# Mutations in a nanobody designed against Schizosaccharomyces pombe Cgi121

The starting design was a 122-residue nanobody (VHH) that could not be placed reliably on its target, Cgi121, a subunit of the EKC/KEOPS complex of Schizosaccharomyces pombe. All structures were computed, and the binding changes come from rating each variant's predicted interface, not from measurement.

Target sequence: MILPLFPETQVHVFVYENVSNCAAIHEQLISQNPIYDYAFLDAATILYKKQVYSAIIRALEDRRDEQMKTKTIHSEVILSLSPKTEISSAFRQFSMTKKSKNIVVVKIDSKLTEEEEFERLDKLVEGNRVEFSDEELQKLIDFKVLKKNYKLDPSTLENPLASILSSIALRGYS

Starting nanobody sequence: QVQLVESGGGLVQAGGSLRLSCAASGRTFSDYTMAWFRRAPGKEREFVAAITWSGGSTFYTDSVKGRFTISRDHAKNTVSLQMNSLRPEDTAVYYCAAESYDFGTPSEYDYWGQGTRVTVSA

Folding the sequences together gives this model.
Amino acid sequence: MILPLFPETQVHVFVYENVSNCAAIHEQLISQNPIYDYAFLDAATILYKKQVYSAIIRALEDRRDEQMKTKTIHSEVILSLSPKTEISSAFRQFSMTKKSKNIVVVKIDSKLTEEEEFERLDKLVEGNRVEFSDEELQKLIDFKVLKKNYKLDPSTLENPLASILSSIALRGYS
Amino acid sequence: QVQLVESGGGLVQAGGSLRLSCAASGRTFSDYTMAWFRRAPGKEREFVAAITWSGGSTFYTDSVKGRFTISRDHAKNTVSLQMNSLRPEDTAVYYCAAESYDFGTPSEYDYWGQGTRVTVSA
């Protein structure tokens, strides 16, 4: 997929459920293995497609403006999901962990078609691919985690999307 | 529930200036494009200008480049359009729109204001 504001940047997003090897993937990420150069997110923290796209756009804007706080664009996506500016807090809240069961995987700057990127990723992830859709994400979300990460209250329950997106946009201004 | 409310329209002589404002009710948005579209009498809505909320990247249709400036104010949850050197062909109803990843396509915007009329007299 190509975002209109970044026409030379190809992005792919994949969702896996029932992933059995998150601990192995996590060890590869710690080791900085370049084959694992993706953003691995815990799907329990992601309710909307727009939440992921918002973080991608924020990360790409910060890269363009030379304002990145992390070493890679994929780690910057993880930071960009957070309403806070502290890097370690963002990774603790949104990254896939050894105990994650469902994940969202983001590839930025892909030189491959979606199918080609999937074939590579499918060799790394032991789980079942599902559609990247609000319908599927809603089955995988943990609403307690979502509410805690974004400090949602009853006034936002009717439309939590706007509150979540505001938190991403206002990071560093509150 | 999101509401977008435009203000600042009116009647102005050619060569004059107006500043339009669009206020978002109840919250701010992080991942979206805020945009201005306009509809001249007898025509379809056309793209005028857009700004990304987070990074402030701006885009303009060719006919307004150098004359119009789009800006955002995070604290007030507003997007503004400074319109200078106005021409009679700028006469239109101006609409604020939000939440698109394809900034030039009206059908991709989730939220629209009611519009504010700008009339530029010769």

Each design was made from, and compared with, the best one so far, called the baseline. All mutations were in the nanobody.

1. G56D and F59W, both in CDR2, left predicted binding as poor as before. They added a negative charge and a larger aromatic ring, but the nanobody had no dependable placement with or without them, so no contacts could be assigned. The starting design remained the baseline.

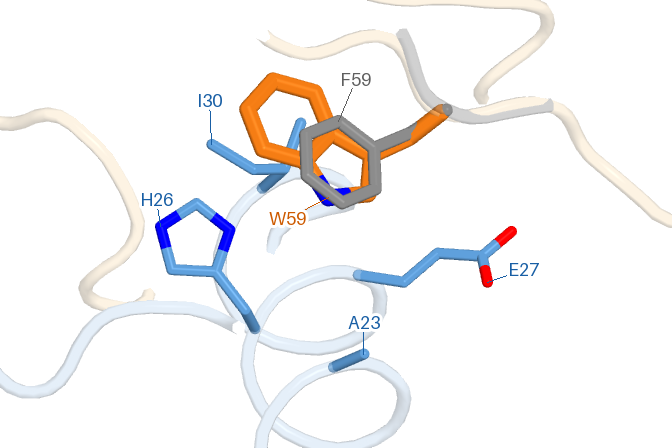
F59W is shown with target A23, H26, E27 and I30, the old binder overlaid on the new pose, with the old side chain gray, the new one orange and target residues blue. Each close-up shows one of several predicted models, with close polar atoms joined by dashes; the description keeps to bonds found in a majority of the models.

2. G56D with the CDR3 mutation S107L made no appreciable difference to the modelled interaction. Leucine offered more hydrophobic surface than serine, yet the binding position stayed uncertain. This design nevertheless became the baseline, and both mutations were carried forward.

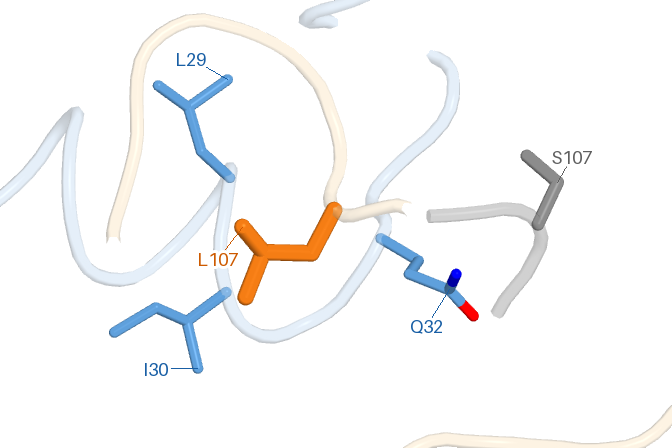
S107L is shown with target L29, I30 and Q32, the old binder overlaid on the new pose.

3. L107V was predicted neither to improve nor to impair binding. The shorter, branched valine left the complex as poorly defined as leucine had, and it was not kept.

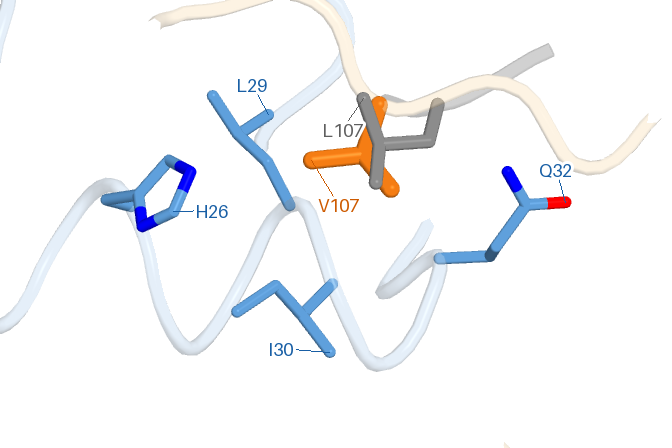
L107V is shown beside target H26, L29, I30 and Q32.

4. With T105S and L107S in CDR3, predicted binding stayed equally poor. Small hydroxyl side chains at both positions gave the loop no settled place on the target, and the baseline stood.

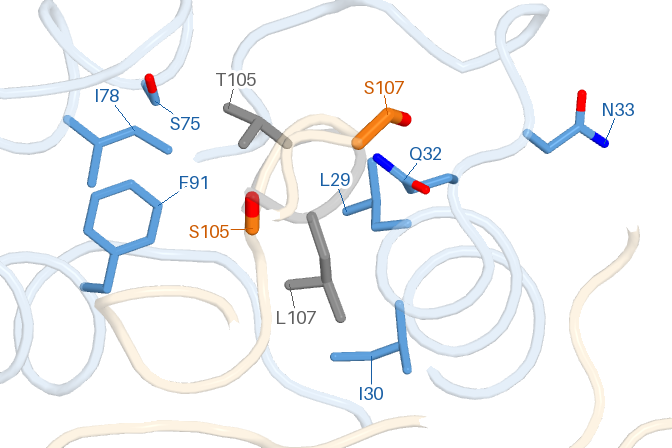
T105S and L107S are shown with target L29, I30, Q32, S75, I78 and F91.

5. L107G left the modelled interaction no stronger and no weaker. Glycine removes the side chain and frees the backbone, but the nanobody's orientation remained unresolved. The baseline kept L107.

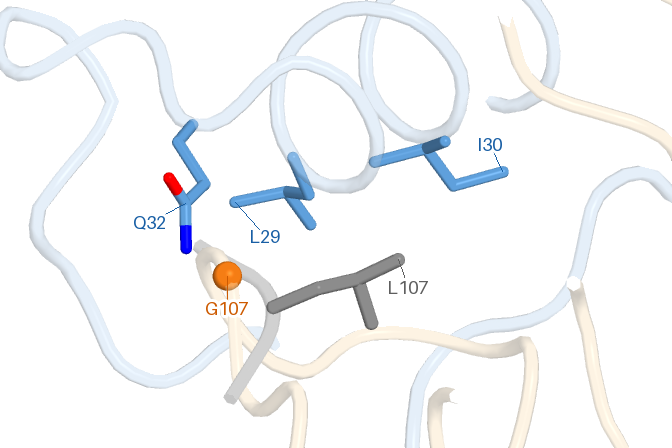
L107G is shown beside target L29, I30 and Q32.

6. T105H with L107S was also predicted to be neutral. Histidine brought a larger, polar ring to position 105 without producing a reliable interface, and neither mutation was retained.

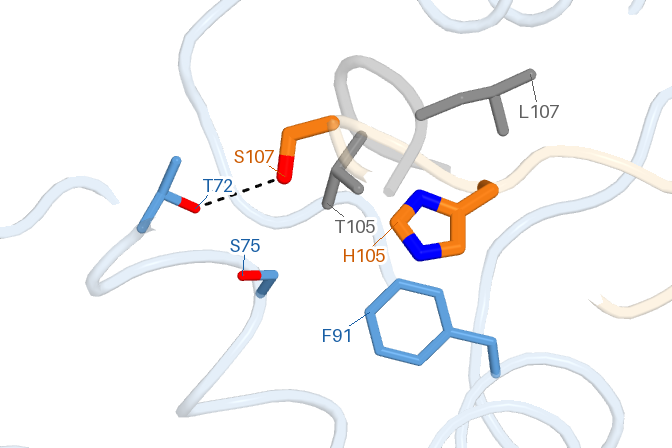
T105H and L107S are shown with target T72, S75 and F91, the old binder overlaid on the new pose.

7. P106L in CDR3 was predicted to boost binding greatly. Where the proline design had no dependable placement, L106 now rested against target L29, in a helix, and Q32, Y36 and D37, in the loop that follows. Nanobody G104 and L107 formed main-chain hydrogen bonds with the backbones of target F40 and L29, respectively. Leucine may have suited the nonpolar surfaces of target L29 and Y36, or removing proline's ring may have let this version of CDR3 align its backbone with the target. This design became the baseline.

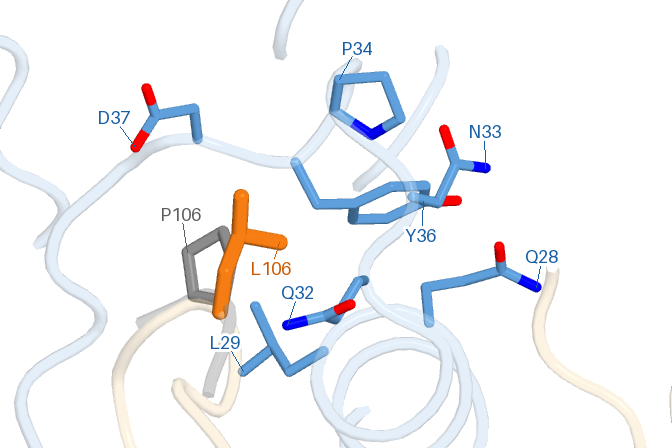
P106L is shown among target Q28, L29, Q32, N33, P34, Y36 and D37.

8. W53Y in CDR2 was predicted to be tolerated, with essentially no change in binding. Tryptophan had made no consistent target contact, and tyrosine only grazed target R92, suggesting a position at the rim of the interface. Elsewhere, nanobody E108 exchanged a hydrogen bond to target S75 for contact with target T72. The baseline was unchanged.

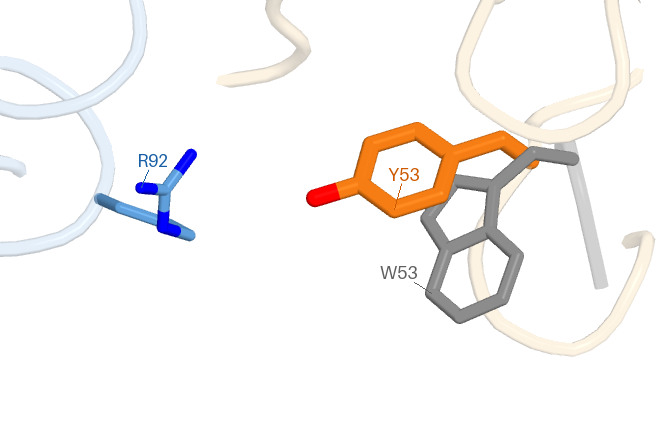
W53Y is shown with target R92.

9. With S100L, L106P and L107S, all in CDR3, the modelled interaction got weaker. Position 100 only brushed target S88 as either residue. P106 kept contact with target L29, Y36 and D37 but no longer reached Q32, while S107 kept its main-chain hydrogen bonds but stopped packing against target L29. Nanobody T33 and A50 gained contact with target I30. However, nanobody D102 lost a backbone hydrogen bond to target H26, and nanobody F103 and T105 lost contact with target T97 and I78, respectively. A looser fit along CDR3 plausibly explained the decline, though no single mutation could be blamed. None was kept.

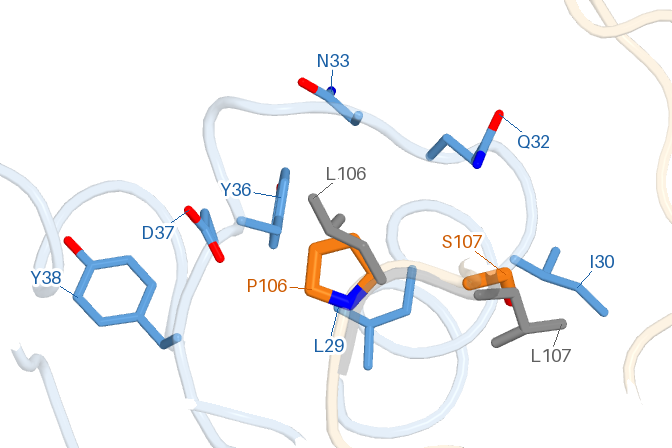
L106P and L107S are shown with target L29, I30, Q32, Y36 and D37.

10. G104S, L106P and L107S together were predicted to be severely damaging. The complex lost its defined arrangement, including the backbone pairing of nanobody G104 with target F40. Design 9 had stayed in place with the same mutations at 106 and 107, which cast suspicion on G104S: glycine can adopt backbone angles and fit spaces that serine cannot. That inference was tentative, because design 9 also carried S100L, and the earlier designs with P106 had lacked a reliable placement even with G104. Design 7 remained the baseline.

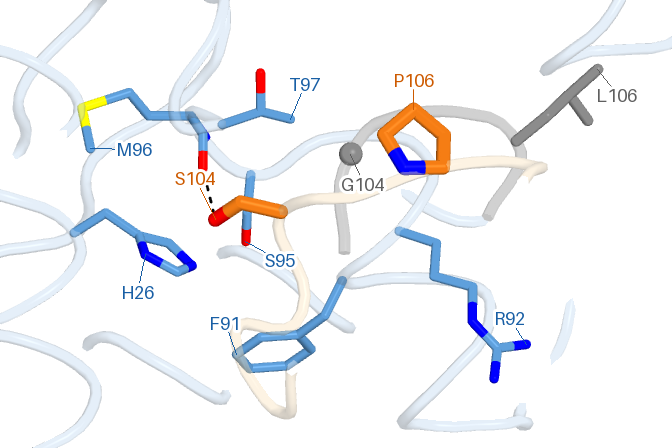
G104S and L106P are shown with target H26, F91, R92, S95, M96 and T97, the old binder overlaid on the new pose.

11. S57D in CDR2, combined with E99A, F103W, L106P and L107T in CDR3, was predicted to improve binding by a large margin. The hydrogen bond from nanobody S57 to target K98 became a salt bridge from D57. Whereas F103 had lain against target T97 alone, the larger W103 ring spanned target C22 and H26 in the helix and M96, T97 and K98 in a neighboring loop. T107 gave up leucine's packing against target L29 and I30, but kept the main-chain hydrogen bonds and added one from its hydroxyl to the L29 backbone. Position 99 had no persistent target contact before or after, P106 again fell short of target Q32, and nanobody T105 lost contact with target I78. Charge pairing, broader aromatic packing and the added hydrogen bond were all plausible contributors, but their effects were not separated. All five mutations entered the baseline.

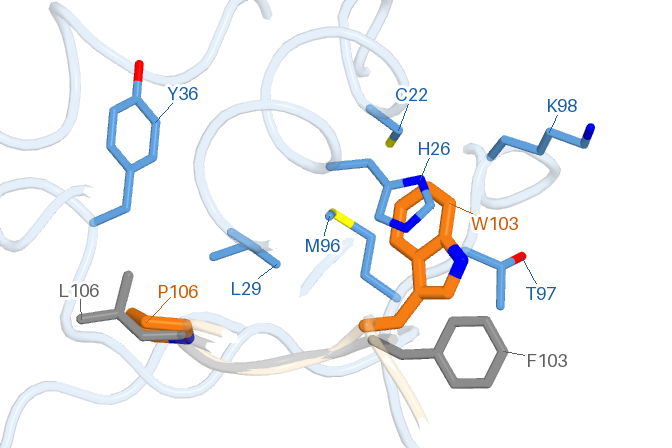
F103W and L106P are shown with target C22, H26, L29, Y36, M96, T97 and K98.

12. W53Y with T107V left predicted binding about level. Unlike tryptophan, Y53 leaned against target R92, which also gained a hydrogen bond from the backbone of nanobody D31. V107 lost threonine's side-chain hydrogen bond, but packed against target L29 and I30 and preserved the main-chain bonds, while nanobody P106 reached target Q32. Valine and threonine are similar in shape, so nonpolar contact may have compensated for the missing hydroxyl. The baseline stood.

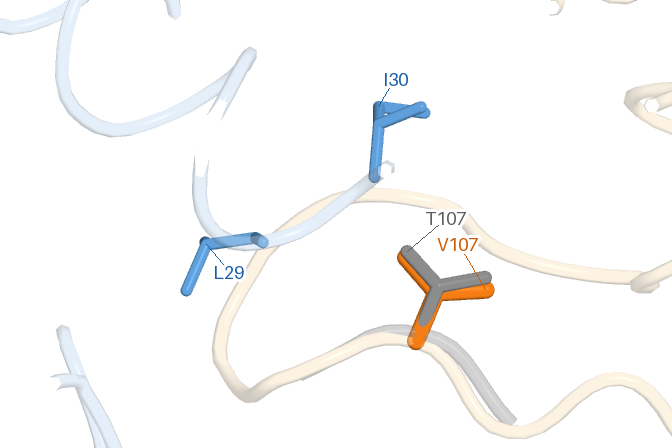
T107V is shown beside target L29 and I30.

13. T105L and T107F were predicted to diminish binding sharply. T105 had sat against target A39, H74 and S75, whereas L105 lay against target H26, L29 and M96, with a backbone hydrogen bond to S95. F107 contacted target H26 and I30 and kept its bond to Q32, but lost the backbone pairing with L29. The nanobody shifted, gaining CDR3 contacts with target S88 and F91, while its D102 lost target H26 and I30 and its W103 lost target C22. One or both larger side chains probably did not fit where the threonines had been and displaced the loop. Neither was kept.

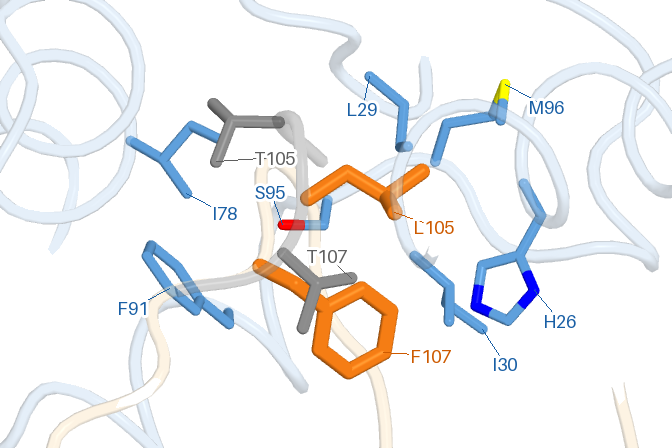
T105L and T107F are shown with target H26, L29, I30, I78, F91, S95 and M96.

14. W53Y, W103M and T107V were predicted to be tolerated, with no clear gain or loss. M103 touched target S95 in place of tryptophan's broad patch. Y53 both packed against and hydrogen-bonded to target R92, and V107 kept the main-chain bonds while contacting target I30. Nanobody T52 gained contact with target I30 as nanobody D102 lost it, and P106 again reached target Q32. Design 12 differed only in retaining W103 and fared similarly, so the large ring appeared dispensable in this background, which its extensive contacts would not have suggested. The baseline was unchanged.

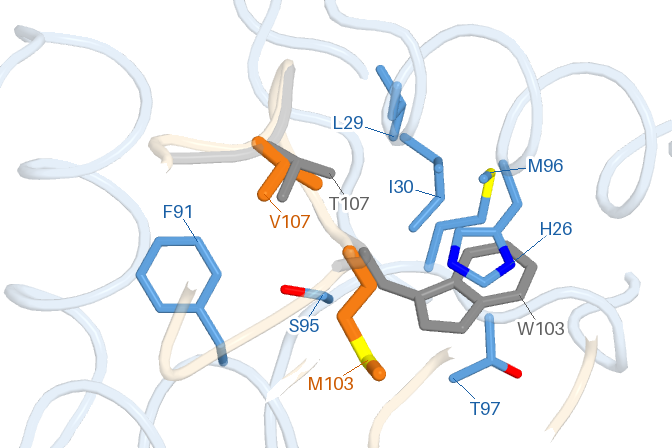
W103M and T107V are shown with target H26, L29, I30, F91, S95, M96 and T97.

Design 11 was the best overall, with a confidently predicted interface and a far stronger modelled interaction than the starting design. It differed from the start by G56D, S57D, E99A, F103W and S107T, position 106 having returned to proline.

Final nanobody sequence: QVQLVESGGGLVQAGGSLRLSCAASGRTFSDYTMAWFRRAPGKEREFVAAITWSGDDTFYTDSVKGRFTISRDHAKNTVSLQMNSLRPEDTAVYYCAAASYDWGTPTEYDYWGQGTRVTVSA

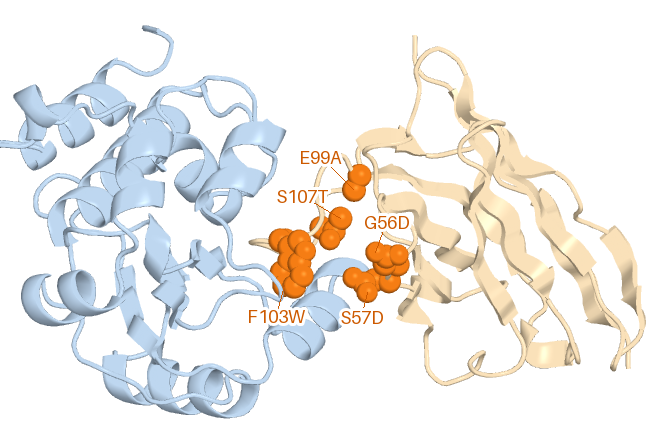
The final complex is shown with the target pale blue, the nanobody pale orange and the side chains that differ from the start as orange spheres.

The predictions favored a binder that laid CDR3 along the target helix bearing H26, L29 and I30 and the surrounding loops. Main-chain hydrogen bonds ran from nanobody G104 to target F40 and from nanobody T107 to target L29 and Q32. Nanobody F47, F59 and D102 gathered around target I30, whose backbone accepted a hydrogen bond from nanobody Y109, while nanobody Y101 met target F91. Acidic side chains complemented the target's lysines, with nanobody D57 paired to K98 and nanobody D110 to K71, which E108 also contacted.

Within CDR3, the predictions favored glycine at 104, a compact threonine at 105 and a small branched residue, threonine or valine, at 107. Position 103 accepted hydrophobic side chains as different as tryptophan and methionine. The preference at 106 depended on context: leucine was predicted to be highly advantageous in one background, yet proline served in the best design. Extra contacts from position 53 brought no predicted benefit. The changes to avoid, each seen only in combination, were bulky residues at 105 and 107 together and, less certainly, replacement of the glycine at 104.